# Refining a minibinder against a bacterial TOBE domain

Target sequence, from a bacterial TOBE domain-containing protein: MNTLTGIINAIDSDGSLSLVDIAVAGTHTMSALVVETPEQCPWLRQGNNVRVLFKETEVSIAKELRGQISLRNRLSATVTAVRSEGMLAEISLDFAGQQIVSIITSRSARRMELKVGDGVEWLVKANEISLSG

Starting minibinder, 89 residues: SEARVAEYRRRIAELFRDARAAGLPFRSAFAIYLALKQYLVLVADGSADPARARRVTEHSLRQLDQVPDPERERLKRQLRRLIRDIDND

Computed backbone of the complex, before any changes:
Amino acid sequence: MNTLTGIINAIDSDGSLSLVDIAVAGTHTMSALVVETPEQCPWLRQGNNVRVLFKETEVSIAKELRGQISLRNRLSATVTAVRSEGMLAEISLDFAGQQIVSIITSRSARRMELKVGDGVEWLVKANEISLSG
Amino acid sequence: SEARVAEYRRRIAELFRDARAAGLPFRSAFAIYLALKQYLVLVADGSADPARARRVTEHSLRQLDQVPDPERERLKRQLRRLIRDIDND
Repeated sequence: MNTLTGIINAIDSDGSLSLVDIAVAGTHTMSALVVETPEQCPWLRQGNNVRVLFKETEVSIAKELRGQISLRNRLSATVTAVRSEGMLAEISLDFAGQQIVSIITSRSARRMELKVGDGVEWLVKANEISLSG
Repeated sequence: SEARVAEYRRRIAELFRDARAAGLPFRSAFAIYLALKQYLVLVADGSADPARARRVTEHSLRQLDQVPDPERERLKRQLRRLIRDIDND
């Protein structure tokens, strides 16, 4: 389980879903799609601290990706470890001094030639984020 | 355990499909799916609390009110069993 701490920057709610922007690791922003609303949820307030949780298997890696992609969370990091075991590869990332882990196929890790020291982006969909206030 | 978390994920996905087949609008079925999926993460992390469990349950039951009987009551029982099993694990 990947865990970050952050501060809620903005909440855009349509009455049944909320899109929450969270400042993480200083100047970076993540977005989470949640079913809570500010009216029904005391911790869901601009300026509040939250924990941001997402699974390693929901983290994608991009290397030199150009253009637009619908995944809302797209953040730069450096590869610190590549561990392949059978069909899966565990990729450890340094994201602004914090560890992020991605689990991808070993085939993808080989085809991308992921190595320690590589600059990459890690991606996760807003609906794969859980918030704990 | 990992095996139990995977089982609960399958049951959450099954509830979504069954609700859609019973005529629940996509937005309402997705809201149930999202709430349960995110709740399961908090349970697995040890961050779930009774107030969150109650809100997820009440929110999800309210969405199922849109389904006509007898499917509504069947889906509500399926939901209650799923949450009970998650909470007692």

The site spans strands and loops of the target. Its nonpolar stretch, Leu33 to Val35, meets the binder's second helix, as do the target's charged Asp14, Arg51 and Glu128. The binder's third helix reaches the target loop containing Val35 and Glu36. All structures and outcomes here are computed predictions, with no affinity measurements to back them.

## Round 1: Asp87→Asn

Asp87→Asn leaves the ranking about the same. Neither side chain makes a lasting target contact from this position in helix 4, so the charge probably matters little. The starting sequence remains the working design.

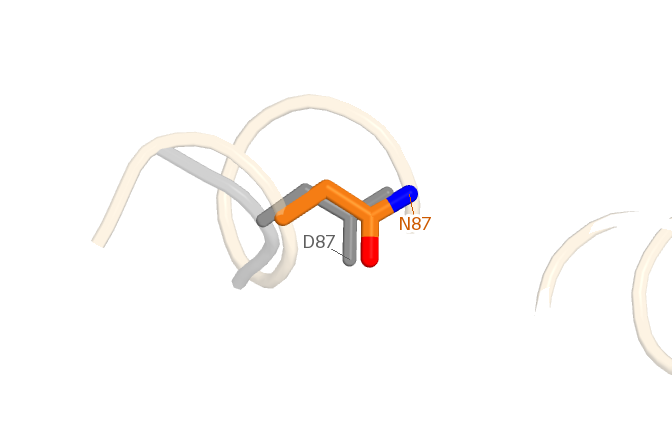
Asp87→Asn, with the old side chain gray and the new one orange; target residues, blue in close-ups, are too distant to appear here. Each close-up shows one of several predicted models, with close polar atoms joined by dashes; a bond that most other predictions lack is treated as absent in the text.

## Round 2: Ala35→Tyr/Asp45→Gly

Ala35→Tyr/Asp45→Gly ranks worse and is dropped. Tyrosine keeps alanine's contact with target Val35 and extends to Glu36. Further along helix 2, glycine gives up aspartate's salt bridge to target Arg51 and its contact with Leu53, only grazing Met1. Either mutation could be responsible.

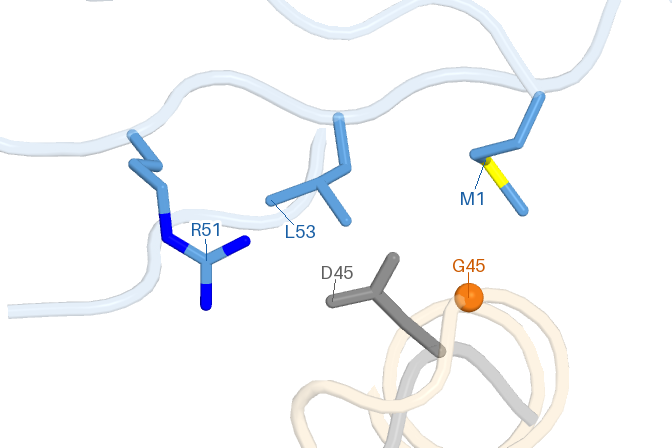
Asp45→Gly with target Met1, Arg51 and Leu53.

## Round 3: His59→Glu

His59→Glu ranks better and joins the working design. Histidine, in helix 3, rests against target Val35, whereas glutamate lies against target Ser16 and hydrogen-bonds to it. Binder Arg55 also gains a salt bridge to target Glu36 and contact with Gln40, although binder Leu42 loses contact with target Ser132. A carboxylate is a good hydrogen-bond acceptor, and the new polar pairings plausibly explain the gain.

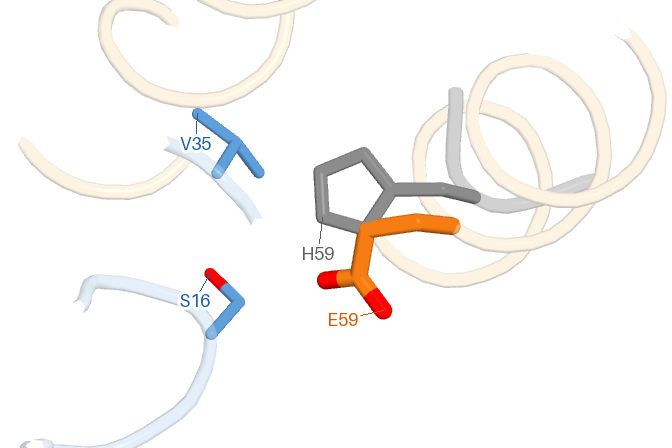
His59→Glu with target Ser16 and Val35.

## Round 4: Arg27→Lys/Leu34→Trp

Arg27→Lys/Leu34→Trp ranks far worse and is discarded. In helix 2 of the working design, Arg27 holds target Asp14 through a salt bridge and a hydrogen bond to its backbone, while Leu34 nestles among target Leu33, Val35 and Asn127. The mutant cannot be placed reliably on the target, so its contacts are unknown. Tryptophan may be too bulky, or lysine may fail to reproduce arginine's bonds.

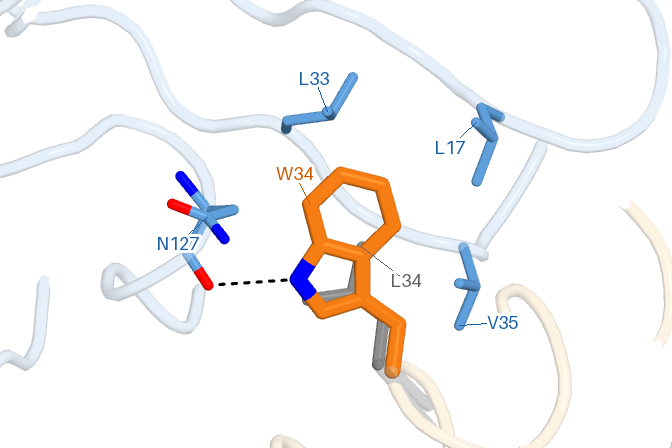
Leu34→Trp with target Leu17, Leu33, Val35 and Asn127.

## Round 5: Asp45→Phe

Asp45→Phe is expected to hurt, so aspartate stays. The ring lies against target Met1 and Leu53 but cannot form the salt bridge to Arg51. Binder Arg27 also loses its bridge to target Asp14. Added nonpolar contact apparently does not repay the lost charge pairing.

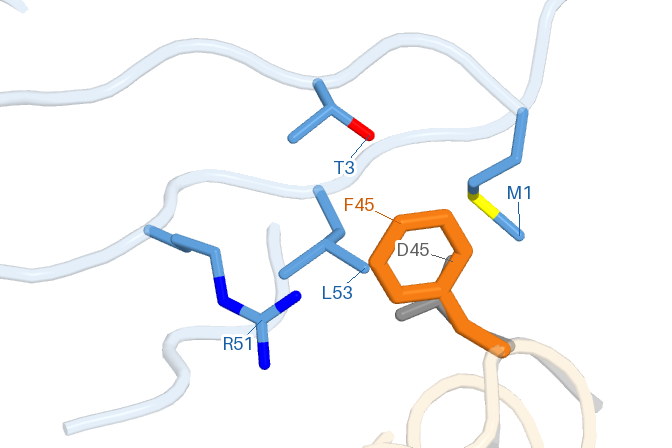
Asp45→Phe with target Met1, Thr3, Arg51 and Leu53.

## Round 6: Ala31→Val

With Ala31→Val the design ranks better, and the mutation is carried forward. Alanine, in helix 2, only brushes target Ser16 and Val35, while valine settles against target Leu17 and Val35. Its branched side chain probably fills space between these nonpolar residues. The gain comes despite the loss of a hydrogen bond from binder Ser47 to target Arg51.

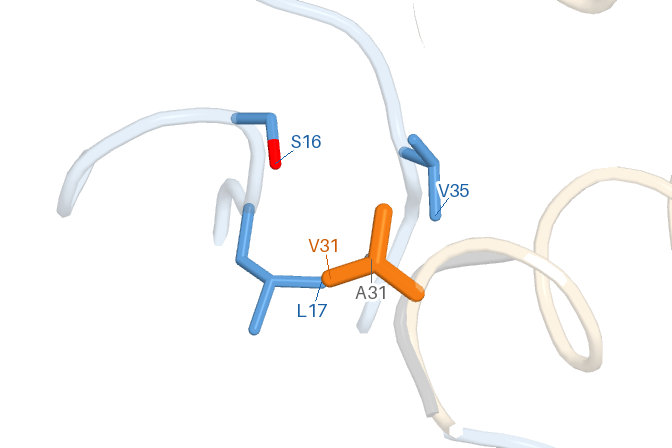
Ala31→Val with target Ser16, Leu17 and Val35.

## Round 7: Ala44→Glu

Ala44→Glu makes little difference to the ranking, and the working design is unchanged. Alanine has no regular target partner here in helix 2, whereas glutamate forms a salt bridge with target Lys55. The cost of drawing both charges away from water may offset their attraction.

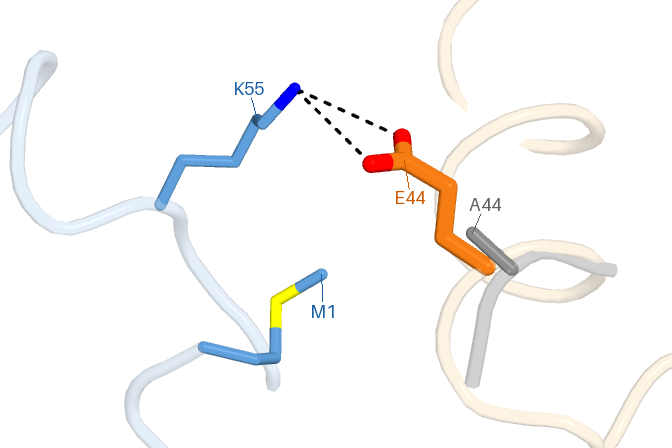
Ala44→Glu with target Met1 and Lys55.

## Round 8: Arg9→Val/Arg55→Thr

Arg9→Val/Arg55→Thr ranks worse and is set aside. Replacing Arg9 in helix 1 removes a positive charge near target Lys55, in principle a relief. Replacing Arg55 in helix 3, however, removes a salt bridge to target Glu36 and contact with Gln40. Neither new residue engages the target steadily. The lost bridge is a likely cause, though the pairing prevents a firm assignment.

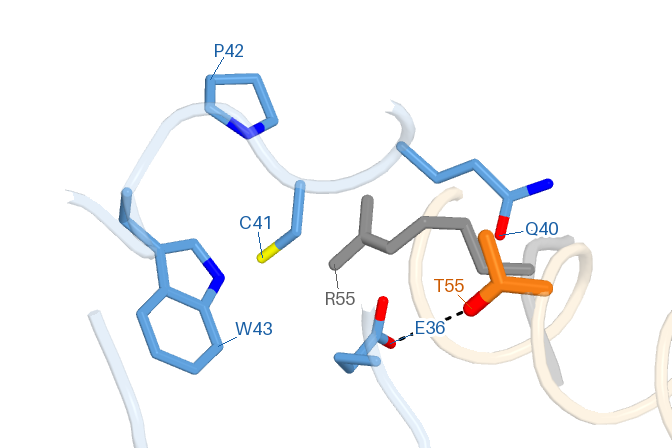
Arg55→Thr with target Glu36 and Gln40 through Trp43.

## Round 9: Arg55→Val/Arg62→Glu

Arg55→Val/Arg62→Glu is expected to hurt greatly, and both arginines stay. Valine loses the bridge to target Glu36 and scarcely reaches Val35 and Gln40. Glutamate loses Arg62's faint contact with target Gln40. Helix 3 also becomes more negative, which may be unfavorable near target Glu36, but the mutations' shares cannot be separated.

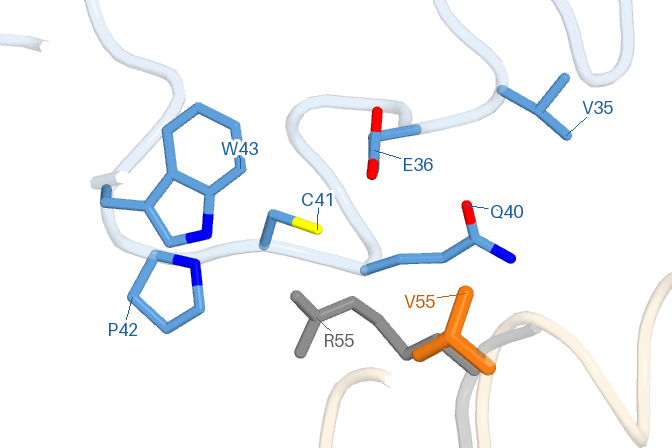
Arg55→Val with target Val35, Glu36 and Gln40 through Trp43.

## Round 10: Leu42→Tyr/Asp45→Ser

Leu42→Tyr/Asp45→Ser ranks far worse and is not kept. Tyrosine touches target Ser132 from helix 2, as leucine does in the current model. Serine loses the bridge to target Arg51 and only skims Met1 and Leu53. Binder Val31 and Arg52 also lose their close fit against target Val35 and Glu36, respectively, although binder Arg9 gains a bridge to target Glu58. The missing carboxylate, the larger ring or both may unsettle the interface.

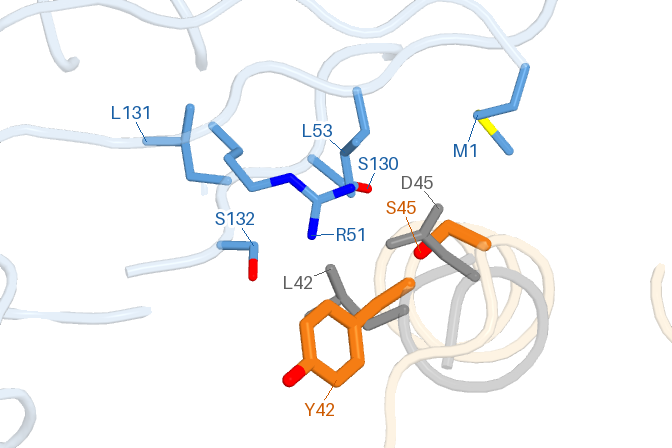
Leu42→Tyr/Asp45→Ser with target Met1, Arg51, Leu53 and Ser130 through Ser132.

## Round 11: Val41→Lys

Val41→Lys ranks worse, so valine remains in helix 2. Lysine preserves the contacts with target Met1 and Ser130, and adds salt bridges to target Glu58 and Glu128, a hydrogen bond to the Glu128 backbone and contact with Lys55. These gains do not explain the result. Confining a flexible, charged side chain beside another lysine may cost more than the bonds return.

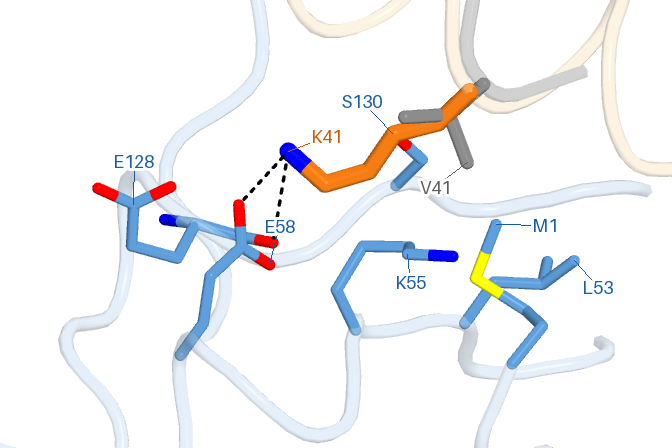
Val41→Lys with target Met1, Leu53, Lys55, Glu58, Glu128 and Ser130.

## Round 12: Val31→Ile

Val31→Ile ranks about level with the working design, which keeps valine. Isoleucine retains the contacts with target Leu17 and Val35 and also reaches Ser16. The extra carbon seems to fit while adding little by itself.

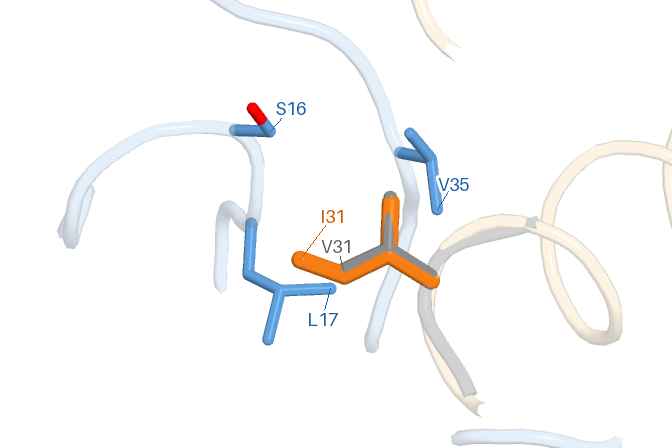
Val31→Ile with target Ser16, Leu17 and Val35.

## Round 13: Val31→Ile/Ala44→Glu

Val31→Ile/Ala44→Glu is expected to help, and both mutations enter the working design. Isoleucine again adds contact with target Ser16, glutamate again pairs with target Lys55, and binder Arg62 now hydrogen-bonds to target Ser16. Each mutation alone is roughly neutral, so the credit belongs to the pair. Small gains at separate places along helix 2 may add up.

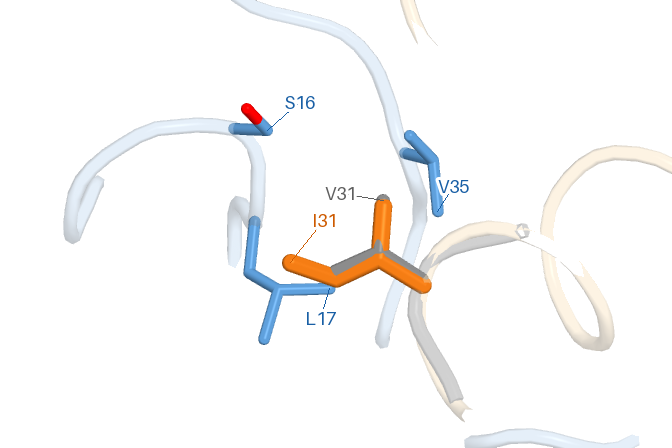
Val31→Ile, one of the paired mutations, with target Ser16, Leu17 and Val35.

## Round 14: Asp45→Trp

Asp45→Trp ranks worse and is dropped. Tryptophan spreads over target Met1, Thr3 and Leu53, but the bridge to Arg51 disappears, as does the bond from binder Arg62 to target Ser16. As with phenylalanine, aromatic surface seems a poor substitute for this charge.

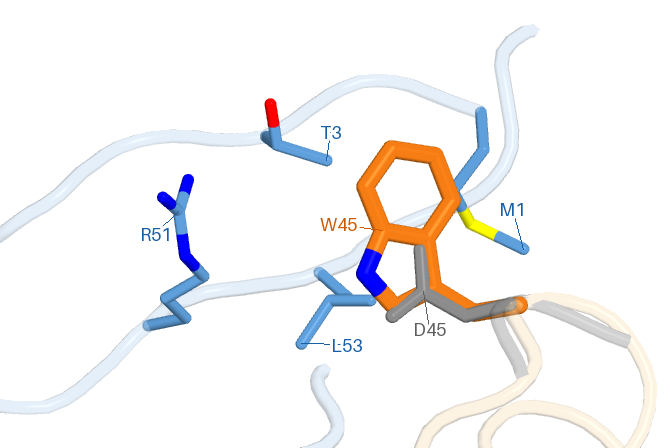
Asp45→Trp with target Met1, Thr3, Arg51 and Leu53.

## Round 15: Arg62→Asn

The ranking hardly moves with Arg62→Asn, and arginine is retained. The shorter asparagine loses the hydrogen bond to target Ser16 and finds no stable replacement. That bond therefore appears dispensable, and is unlikely to explain the gain in round 13.

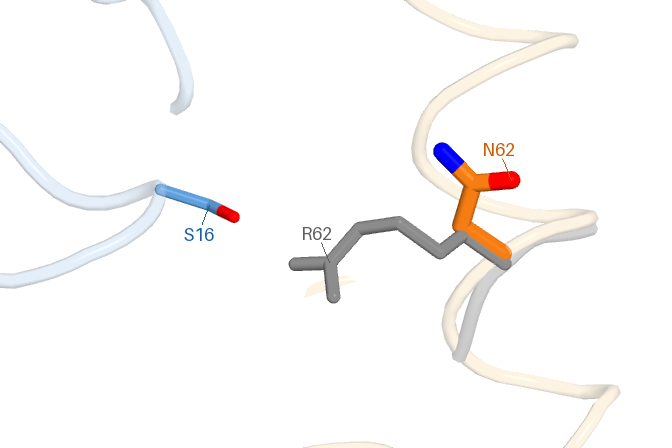
Arg62→Asn with target Ser16.

## Round 16: Leu34→Arg

Leu34→Arg ranks far worse, so leucine stays. Arginine still touches target Val35 and Asn127, and trades leucine's nonpolar contact with Leu33 for hydrogen bonds to the target backbone at Leu33, Asn127 and Ile129. Despite some new contacts elsewhere, binder Gln38 loses its hold on target Leu33 and Val34, and binder Ile31 parts from target Val35. Burying a charge here probably disrupts the neighbors' fit.

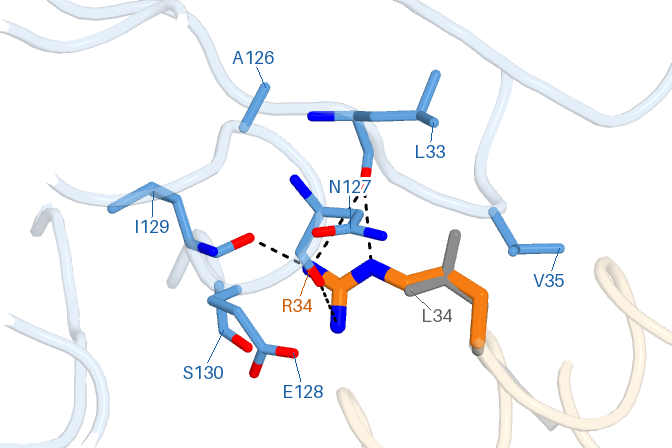
Leu34→Arg with target Leu33, Val35 and Ala126 through Ser130.

## Round 17: Glu59→Phe

Glu59→Phe is expected to hurt badly and is discarded. The ring lies against target Val35 and Gln40, giving up the hydrogen bond to Ser16. Binder Ile31 loses contact with target Ser16 and Val35, and binder Arg27 loses its bond to the backbone of target Asp14. Like the original histidine, phenylalanine sits by Val35, suggesting that this position does better engaging Ser16.

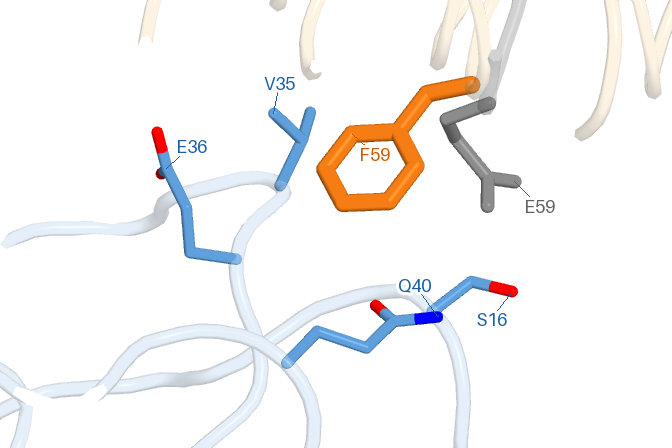
Glu59→Phe with target Ser16, Val35, Glu36 and Gln40.

## Round 18: Ala35→Tyr/Ala53→Gly

Ala35→Tyr/Ala53→Gly ranks far worse, and both alanines remain. Where alanine simply touches target Val35, tyrosine adds hydrogen bonds to its backbone and to target Glu36. Yet binder Ile31 separates from target Ser16 and Val35, and binder Glu59 fits less closely against Ser16. Position 53 makes no lasting target contact either way. The ring may wedge the surfaces apart, glycine may weaken helix 3, or both.

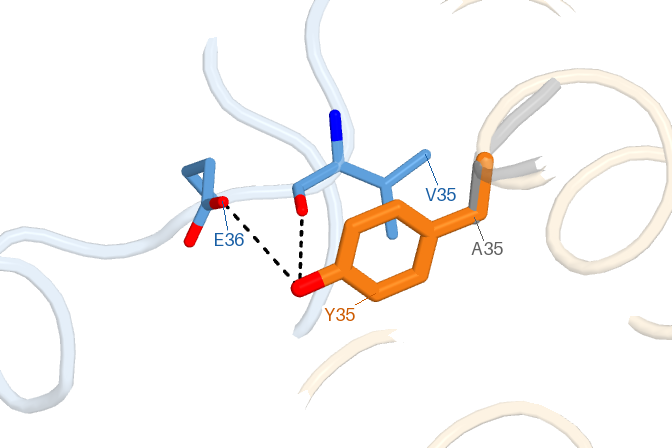
Ala35→Tyr with target Val35 and Glu36.

## Round 19: Ala35→Arg

With Ala35→Arg the design ranks far worse, so alanine is kept. Arginine touches target Val35, as alanine does, but binder Ile31 loses contact with target Ser16 and binder Arg27 loses its bond to the backbone of target Asp14. Binder Arg9 shifts from target Lys55 to a bridge with Glu58. This single mutation suggests that position 35 has little room for a large side chain, consistent with both tyrosine variants.

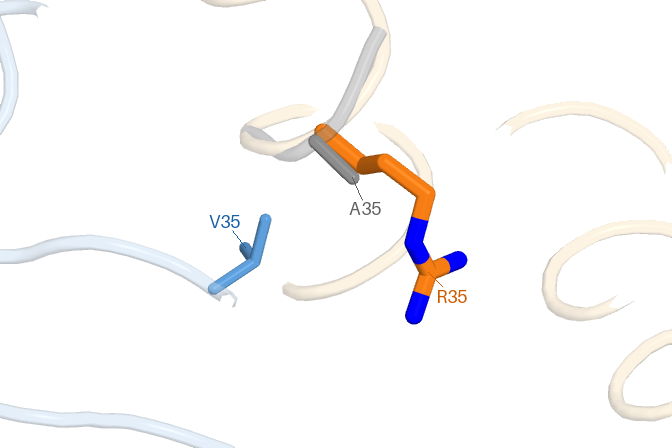
Ala35→Arg with target Val35.

## The final design

The best design overall comes from round 13 and carries Ala31→Ile/Ala44→Glu/His59→Glu. It ranks far better than the start, and its interface is predicted with confidence.

Final sequence: SEARVAEYRRRIAELFRDARAAGLPFRSAFIIYLALKQYLVLVEDGSADPARARRVTEESLRQLDQVPDPERERLKRQLRRLIRDIDND

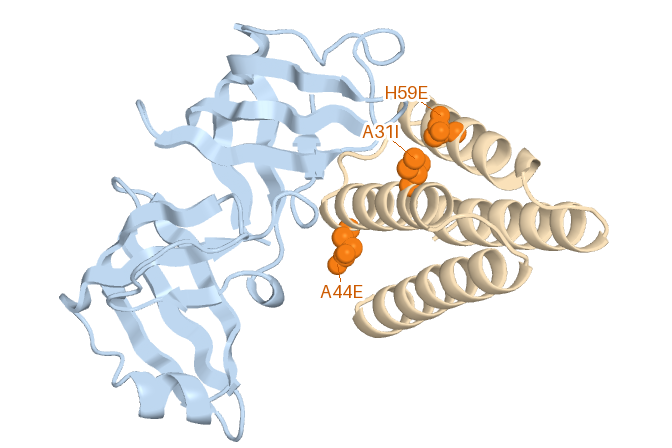
The final complex, with the target pale blue, the binder pale orange and side chains that differ from the start as orange spheres.

## What this target wants from a binder

The predictions favor a closely fitted nonpolar center around target Val35: a branched side chain at binder position 31, leucine at 34 and a small alanine at 35. Further along the helix, binder Gln38 hydrogen-bonds to the target backbone, and binder Val41 rests against target Met1 and Ser130.

Around this center, they favor matched polar partners. The clearest cases are binder Asp45 with target Arg51 and binder Glu59 with target Ser16. Binder Glu44, opposite target Lys55, is expected to help in combination with Ile31. Binder Arg55, opposite target Glu36, and Arg27, opposite target Asp14, look worth keeping, though both are changed only in double mutants. Binder Lys37 and Arg52 form modelled salt bridges to target Glu128 and Glu36, but these two positions, like Gln38, go untested.

The predictions argue against bulk at binder position 35, positive charge at 34 or 41, an aromatic ring at 59 and removal of the carboxylate at 45. A side chain that gains contacts of its own can still lower predicted binding, particularly when its neighbors lose theirs.